Student: The target is a DNA binding protein from Caudoviricetes, possibly a single domain of it, and the binder is a 64-residue minibinder.

Target sequence: MTMQHSTAEKRKRAERLVENLPDMLTASEVMEFFRVSRTTVGEWLKNGSLPGSMKIGRDWRIPKTDIIDLAIKMYGNTEETGEED

Starting design: SSESERSVEEIIEDFREFMEDATEMALDTAKDNGDEQFIRTIINVAAQRYRQFVEELREALAAQ

A model of the two together, with the target as the first chain:
């Protein structure tokens, strides 16, 4: 096979990476998984990167499927544009 | 036998497969202009999986 990865293959690998996470995560669990700040998770909640999330009282509930989708975006990155310099 | 018990061989093979996938993900991310936070994520998960692997292996050996 060439070095191309299909979207399905990327998703399978991302799913393996997250398999020990709960189906719904708190903001703190997302911070720990990605090793990012609370400010970063807040930005993701505001900009639609975690679209299935619900705020219940003072706490967020973030579905694992949103984590998988975000990981796929980070892993495969953008559309092979090559505009980076 | 419980439905959660795996053989020593299965525990080793599962961890080996995870590490191969994790390594490929990290290398691809580094080479393909990926987000550095994802590389940190992979390393963090691998460290957690290693600790889990050691515990599972220890338990499986104790059951023999």
């Amino acid at each position: 096979m060439t070095m191309q990865h299909s979207t399905a293959e990327k998703r399978k690998r991302a799913e393996r990476l997250v398999e020990n996470l709960p189906d719904m995560l708190t903001a703190s669990e997302v911070m720990e998984f990605f090793r990012v700040s609370r400010t970063t998770v807040g930005e993701w909640l505001k900009n639609g990167s975690l679209p299935g999330s619900m705020k219940i009282g003072r706490d967020w509930r973030i579905p694992k499927t949103d984590i998988i989708d975000l990981a796929i975006k980070m892993y495969g990155n953008t559309e092979e544009t090559g505009e980076e310099d | 036998s419980s439905e959660s018990e795996r053989s020593v061989e299965e525990i080793i093979e599962d961890f080996r497969e995870f590490m191969e996938d994790a390594t490929e993900m990290a290398l691809d991310t580094a080479k393909d202009n990926g987000d550095e936070q994802f590389i940190r994520t992979i390393i963090n998960v691998a460290a957690q999986r290693y600790r889990q692997f050691v515990e599972e292996l220890r338990e499986a050996l104790a059951a023999q």

How does the binder sit?

Tutor: It presents two helices. Binder F18, M25, F38, I42 and V45 gather around target L17, with F38 also reaching target A71, M74 and Y75. At the rim, binder E17 and D21 form salt bridges with target R16, binder E24 with target R13, and binder R49 with target E19. These structures, and every change in binding we discuss, are computed rather than measured.

Student: In the first step, is the binder with N44H and V45Q predicted to bind worse than the start?

Tutor: No, better. H44 keeps the old hydrogen bond and packing with target R35, though not the bond to target E32's backbone. Q45 still rests against target L17 and F33, and its amide adds a hydrogen bond to F33's backbone. That may help offset two losses: binder E24's salt bridge and binder I42's contact with target L17. Both substitutions stay, making this the current lead.

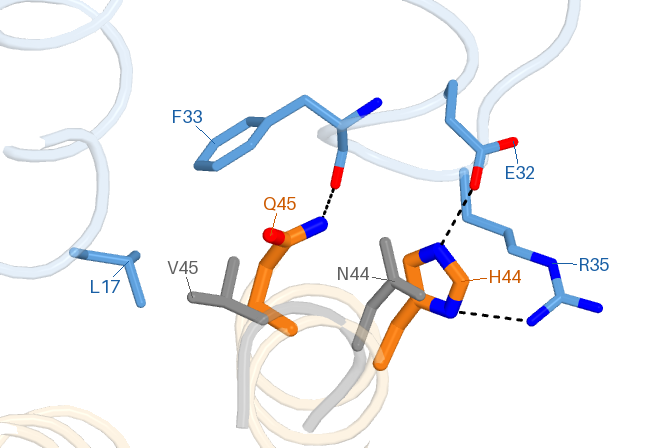
N44H and V45Q beside target L17, E32, F33 and R35, with old side chains gray, new ones orange and target residues blue. Dashes in these pictures mark polar contacts in a single prediction; the text goes by what most predictions agree on, which may be fewer bonds.

Student: Are D32E, Q37Y and T41F likely to make the binder stickier?

Tutor: No, likely far less sticky, with no reliable placement on the target. In the lead, binder D32 touches target N77, while Q37 and T41 both hydrogen-bond to the backbone of target F34. Aromatic rings may be too bulky to preserve those close bonds. The lead stands.

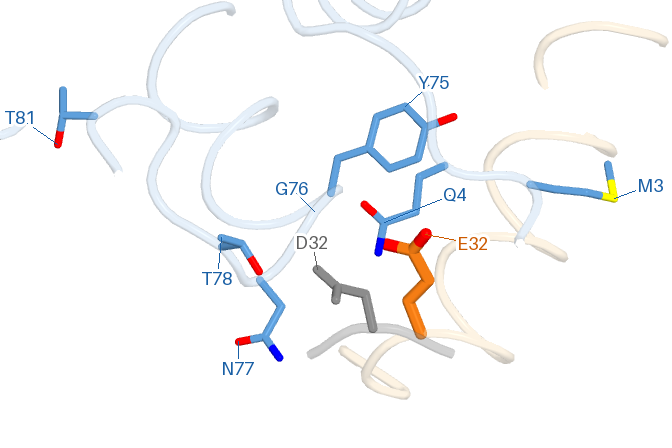
D32E near target Y75, G76, N77 and T78.

Student: What consequence do N33L and I42V have?

Tutor: Predicted binding becomes much weaker, and the docking is uncertain. Binder N33 only grazes target N77, as I42 does target L17, so the contacts don't explain a drop this large.

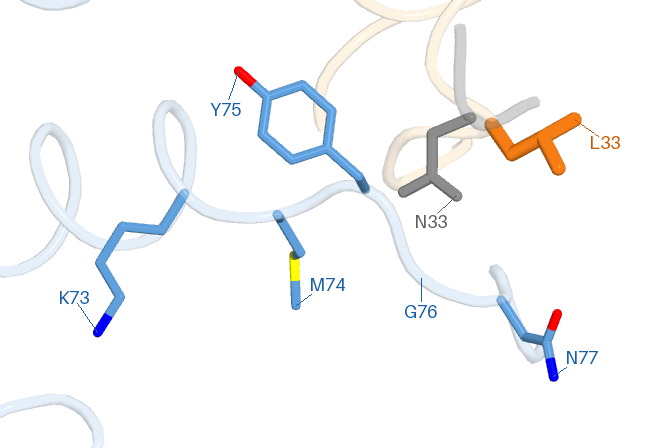
N33L near target M74, Y75 and N77.

Student: Evaluate E24L with D32N: better, worse or equivalent?

Tutor: About equivalent in the prediction. Leucine lies against target R13 as glutamate did, and N32 touches target G76 and T78 instead of N77. Neither acid has a salt bridge in the lead, which may be why neutral replacements are tolerated. Neither is kept.

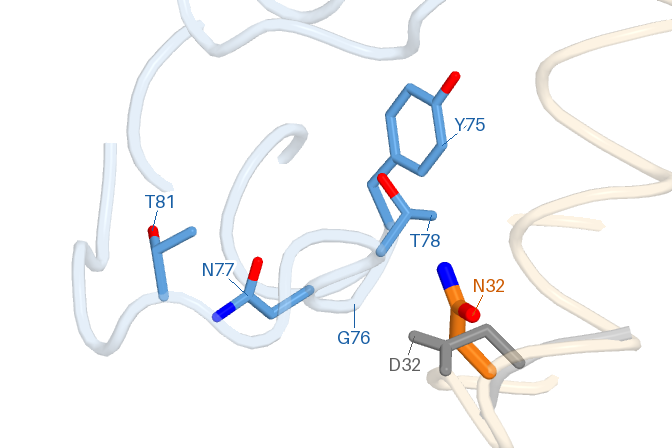
D32N beside target G76, N77 and T78.

Student: Is the variant with M25A, F38L and Q45N worse than the current lead?

Tutor: Yes, it is predicted to be far worse, with no clear binding mode. All three original residues contact target L17, and M25 and F38 also meet target Y75. Shrinking them together probably leaves that hydrophobic patch poorly covered.

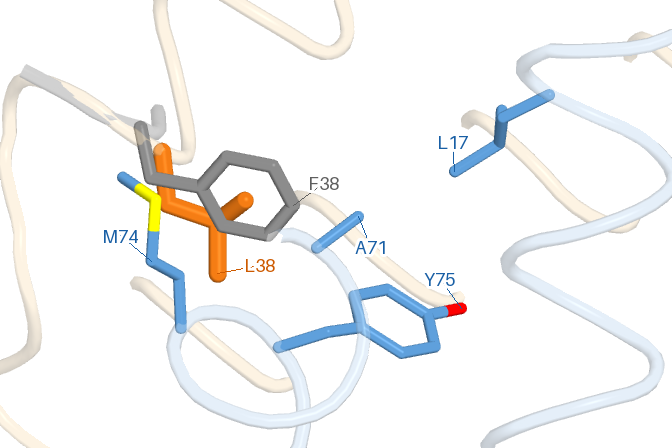
F38L beside target L17, A71, M74 and Y75.

Student: Would Q37L, F38I and H44R make it stickier?

Tutor: No, likely much less sticky, and the fit is unresolved. Leucine's side chain cannot make Q37's bond to target F34, isoleucine lacks the broad face of F38, and arginine brings positive charge toward target R35. Any of these could contribute.

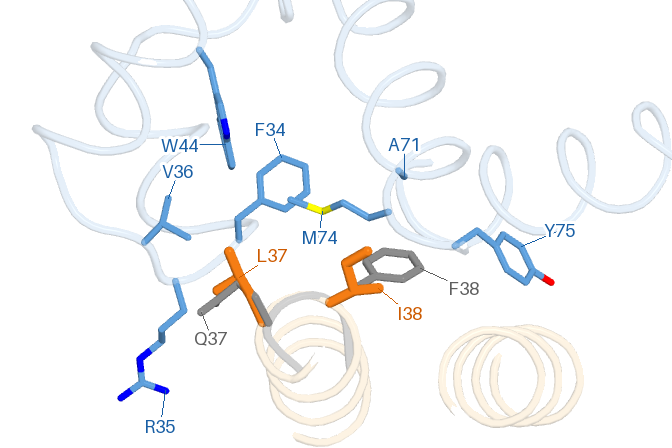
F38I and Q37L, laid onto the earlier pose, near target F34, V36, M74 and Y75.

Student: What do D35K and R49Q do to binding?

Tutor: The computed binding weakens sharply, leaving no dependable arrangement. Binder D35, in the loop, just brushes target M74, whereas R49 forms a salt bridge with target E19. Neutral glutamine cannot supply that charge pairing, although the added lysine may also matter.

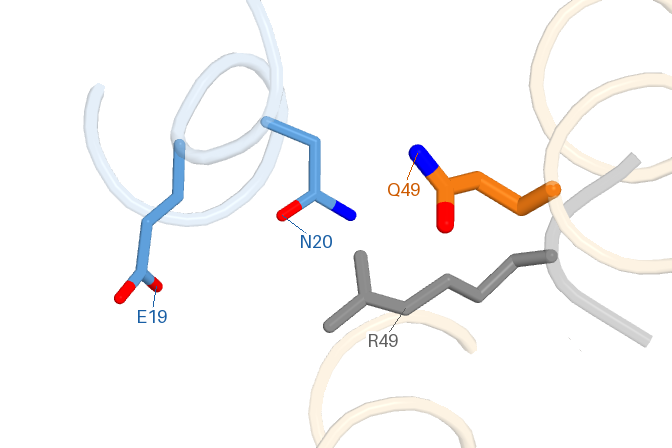
R49Q near target E19 and N20.

Student: How do F18H and D35P rate?

Tutor: As a worse binder in the prediction, with its position in doubt. Binder F18 sits against target L17, and the more polar histidine may suit that leucine poorly. Proline replaces a marginal contact with target M74 but could also reshape the loop.

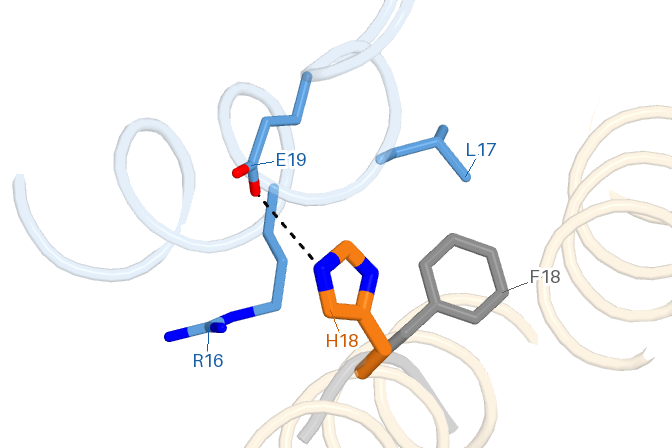
F18H near target R16, L17 and E19.

Student: Does the next step, E24K, Q37H and F38L, bind worse than the lead?

Tutor: Yes, far worse by prediction, and no convincing complex emerges. Lysine puts a positive charge where E24 lay against target R13. Histidine may miss Q37's backbone bond, and leucine offers less surface to target M74 and Y75. Their effects can't be separated.

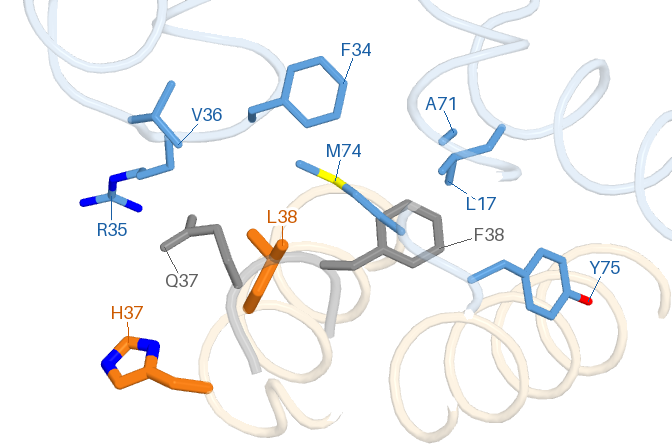
F38L and Q37H, laid onto the earlier pose, near target L17, F34, M74 and Y75.

Student: Are M25N, D32Q and N33Q likely to add stickiness?

Tutor: No, they likely remove a great deal, and the binder finds no clear seat. D32 and N33 lie by target N77, while M25 spans target R13, L17 and Y75. A short, polar asparagine seems a poor stand-in for that long, nonpolar chain.

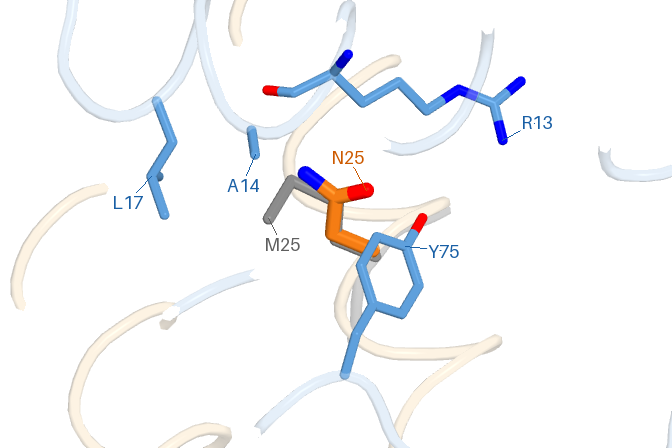
M25N, laid onto the earlier pose, near target R13, L17 and Y75.

Student: What follows from E24K with M25F?

Tutor: Much weaker predicted binding, without a trustworthy pose. Both positions face target R13, which lysine may repel. Phenylalanine stays hydrophobic, but its rigid ring may not fit among target R13, L17 and Y75 as flexible methionine does.

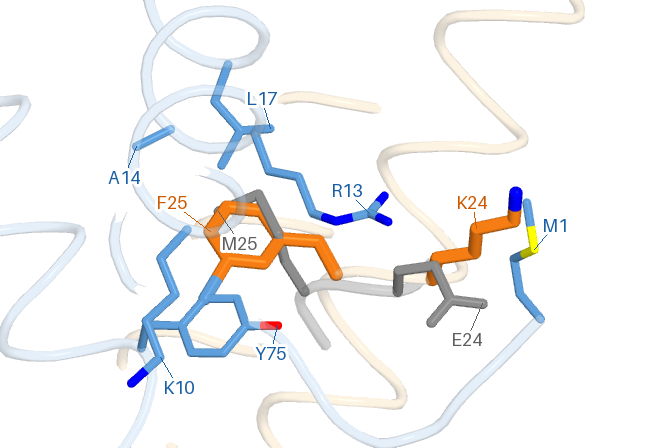
M25F and E24K near target K10, R13, L17 and Y75.

Student: Evaluate M25K and D35S against the current lead.

Tutor: A far worse binder, as modelled, with uncertain placement. D35 has little contact to lose. Lysine is long like methionine, but would bring charge to the hydrophobic patch and close to target R13, a plausible cost.

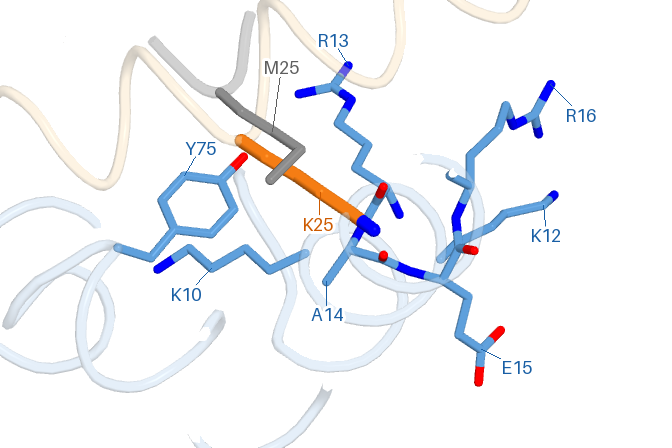
M25K, laid onto the earlier pose, near target R13, R16 and Y75.

Student: Is the variant with D21E and D35F worse?

Tutor: Yes, predicted binding is far worse, and the docking is unsettled. Binder D21 forms salt bridges with target R13 and R16. Glutamate keeps the charge, so its extra length may be the trouble, or else the bulky ring in the loop near target M74.

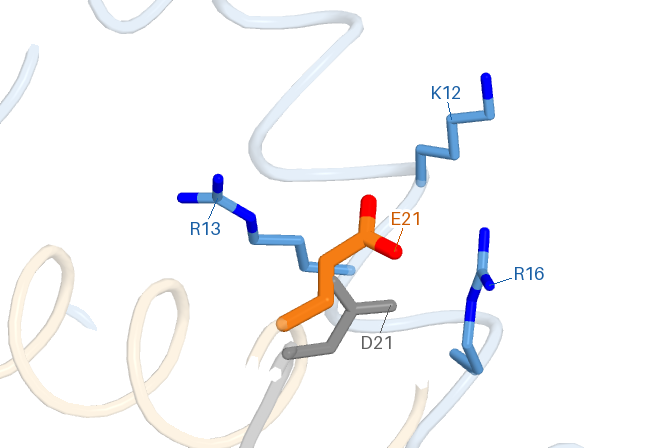
D21E, laid onto the earlier pose, near target K12, R13 and R16.

Student: Should E17W and Q37W make the binder stickier?

Tutor: No, likely less sticky, with no well-defined complex. Tryptophan cannot reproduce binder E17's salt bridge with target R16, and it may be too large where Q37 meets target F34 and V36.

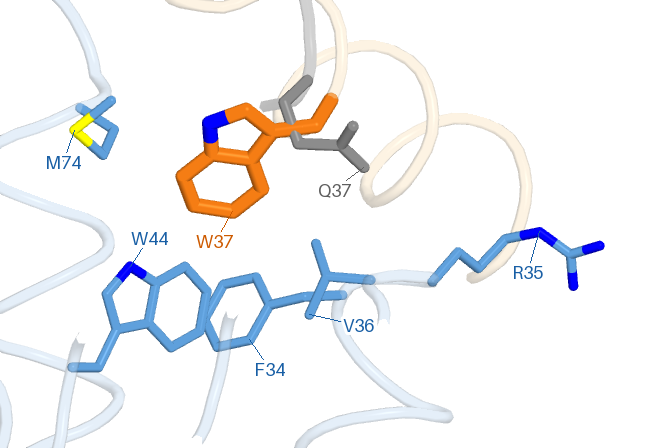
Q37W near target F34, R35 and V36.

Student: What is the consequence of D21F and H44R?

Tutor: Binding is expected to weaken, and the pose is unreliable. Phenylalanine replaces D21's charge pairing with a large ring beside target R13 and R16. Arginine replaces a hydrogen-bond partner of target R35 with a like charge. Either could be responsible.

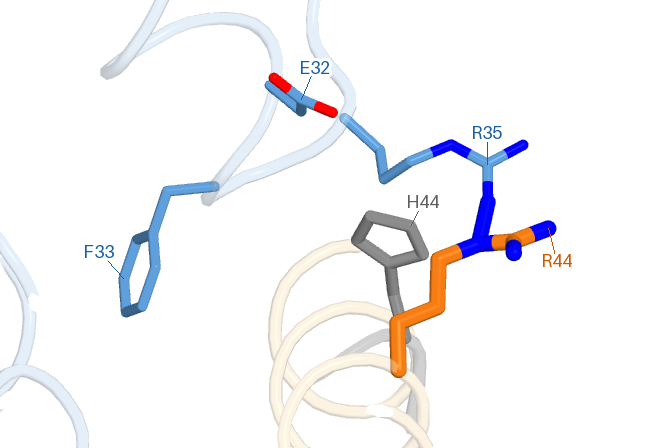
H44R near target E32, F33 and R35.

Student: Better, worse or equivalent for D21S, E36L and Q45T?

Tutor: A far better binder in the prediction. S21 only skims target R13 and R16, but binder D14 gains a salt bridge and a backbone hydrogen bond with R16. T45 keeps contact with target L17 while giving up target F33, and binder I42 returns to L17. Binder Q37 loses its contacts, and position 36 has no steady partner before or after. Smaller side chains at 21 and 45 may let the helices settle differently, but no substitution can take the credit alone. All three enter the current lead.

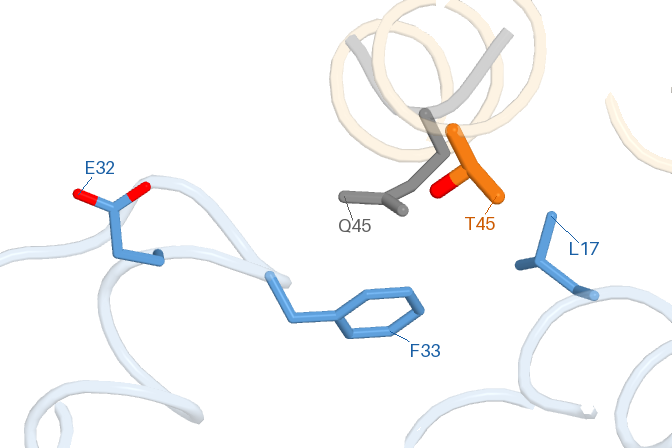
Q45T beside target L17, E32 and F33.

Student: Do D35N and R40A make it worse than this new lead?

Tutor: No, they are predicted to make it better. Position 35 still just brushes target M74, and position 40 target R35. Elsewhere, binder D28 gains a hydrogen bond to target H5, and Q37 recovers its contacts with target F34 and V36. Removing a positive charge near target R35 may help, though the direct contacts reveal little. Both are carried forward.

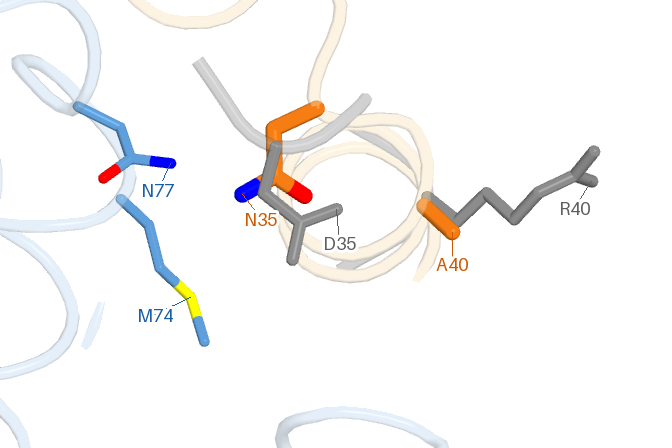
The step with D35N and R40A, shown near target M74 and N77.

Student: Are N35G and Q52F likely to increase stickiness?

Tutor: No, likely to reduce it. Phenylalanine cannot make Q52's hydrogen bond to target N20 and hardly reaches that residue, while glycine loses the light touch on target M74. Binder T41 gains a bond to target F33's backbone, but Q37 lets go again. The lost polar contacts may outweigh the gain, and the lead stands.

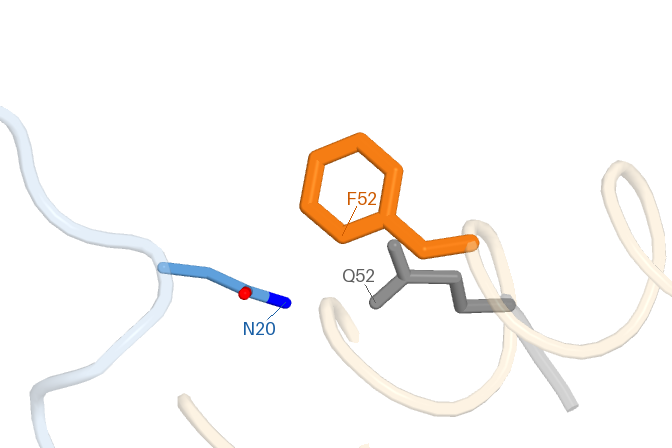
Q52F beside target N20.

Student: What do E24Q, H44Q and T45V do?

Tutor: Predicted binding becomes much weaker, and the binder shifts. Position 24 leaves target R13, and Q44 keeps none of H44's hydrogen bonds to target E32 and R35. V45 meets target M24 and R61 instead of L17, which binder F18 also leaves. Valine contacts target L17 in the starting design, so it is unlikely to be unsuitable in itself. Losing the histidine's bonds may matter more.

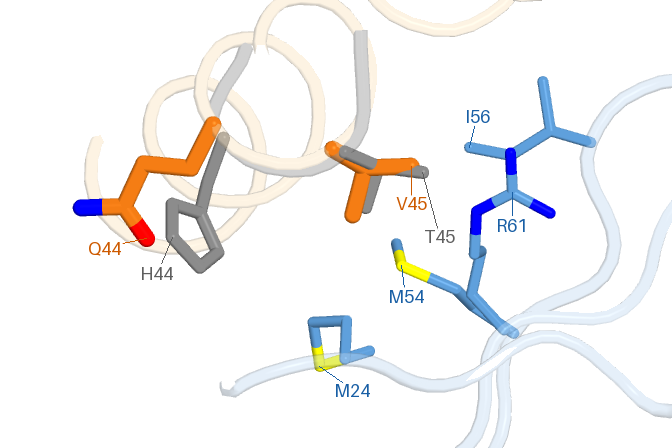
T45V and H44Q, with the old binder laid onto the new pose, near target M24, M54, I56 and R61.

Student: Which design is best overall?

Tutor: The one carrying D21S, D35N, E36L, R40A, N44H and V45T, reached by way of Q45. It is predicted to bind far better than the start, and its interface is modelled with confidence.

Final design: SSESERSVEEIIEDFREFMESATEMALDTAKDNGNLQFIATIIHTAAQRYRQFVEELREALAAQ

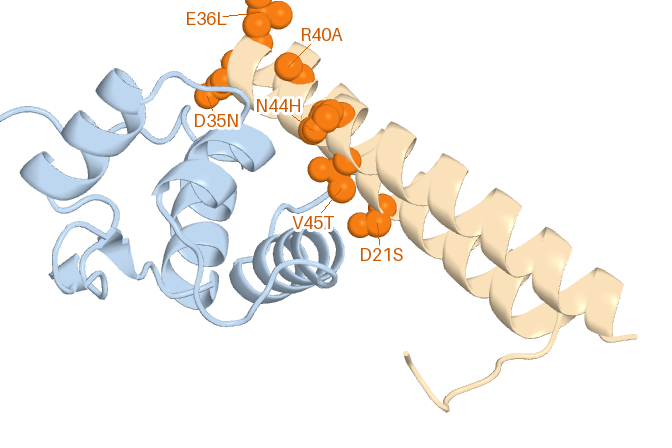
The final complex, with the target pale blue, the binder pale orange and side chains that differ from the start as orange spheres.

Student: So what does this target want from a binder?

Tutor: The predictions favor a hydrophobic center over target L17, M74 and Y75, built from binder F18, M25, F38 and I42, with a compact T45 alongside. Around it they favor hydrogen bonders: binder Q37 and T41 for the backbone of target F34, H44 for target E32 and R35, and Q52 for target N20. Complementary charges complete the rim, with binder D14 at target R16, D28 at target R13, and R49 at target E19. Position 21 can be small and neutral.

They disfavor replacing M25 or shrinking F38, bulky rings at 21, 37 or 41, and positive charges facing target R13 or R35. Since every step combines substitutions, these preferences are inferences rather than isolated effects.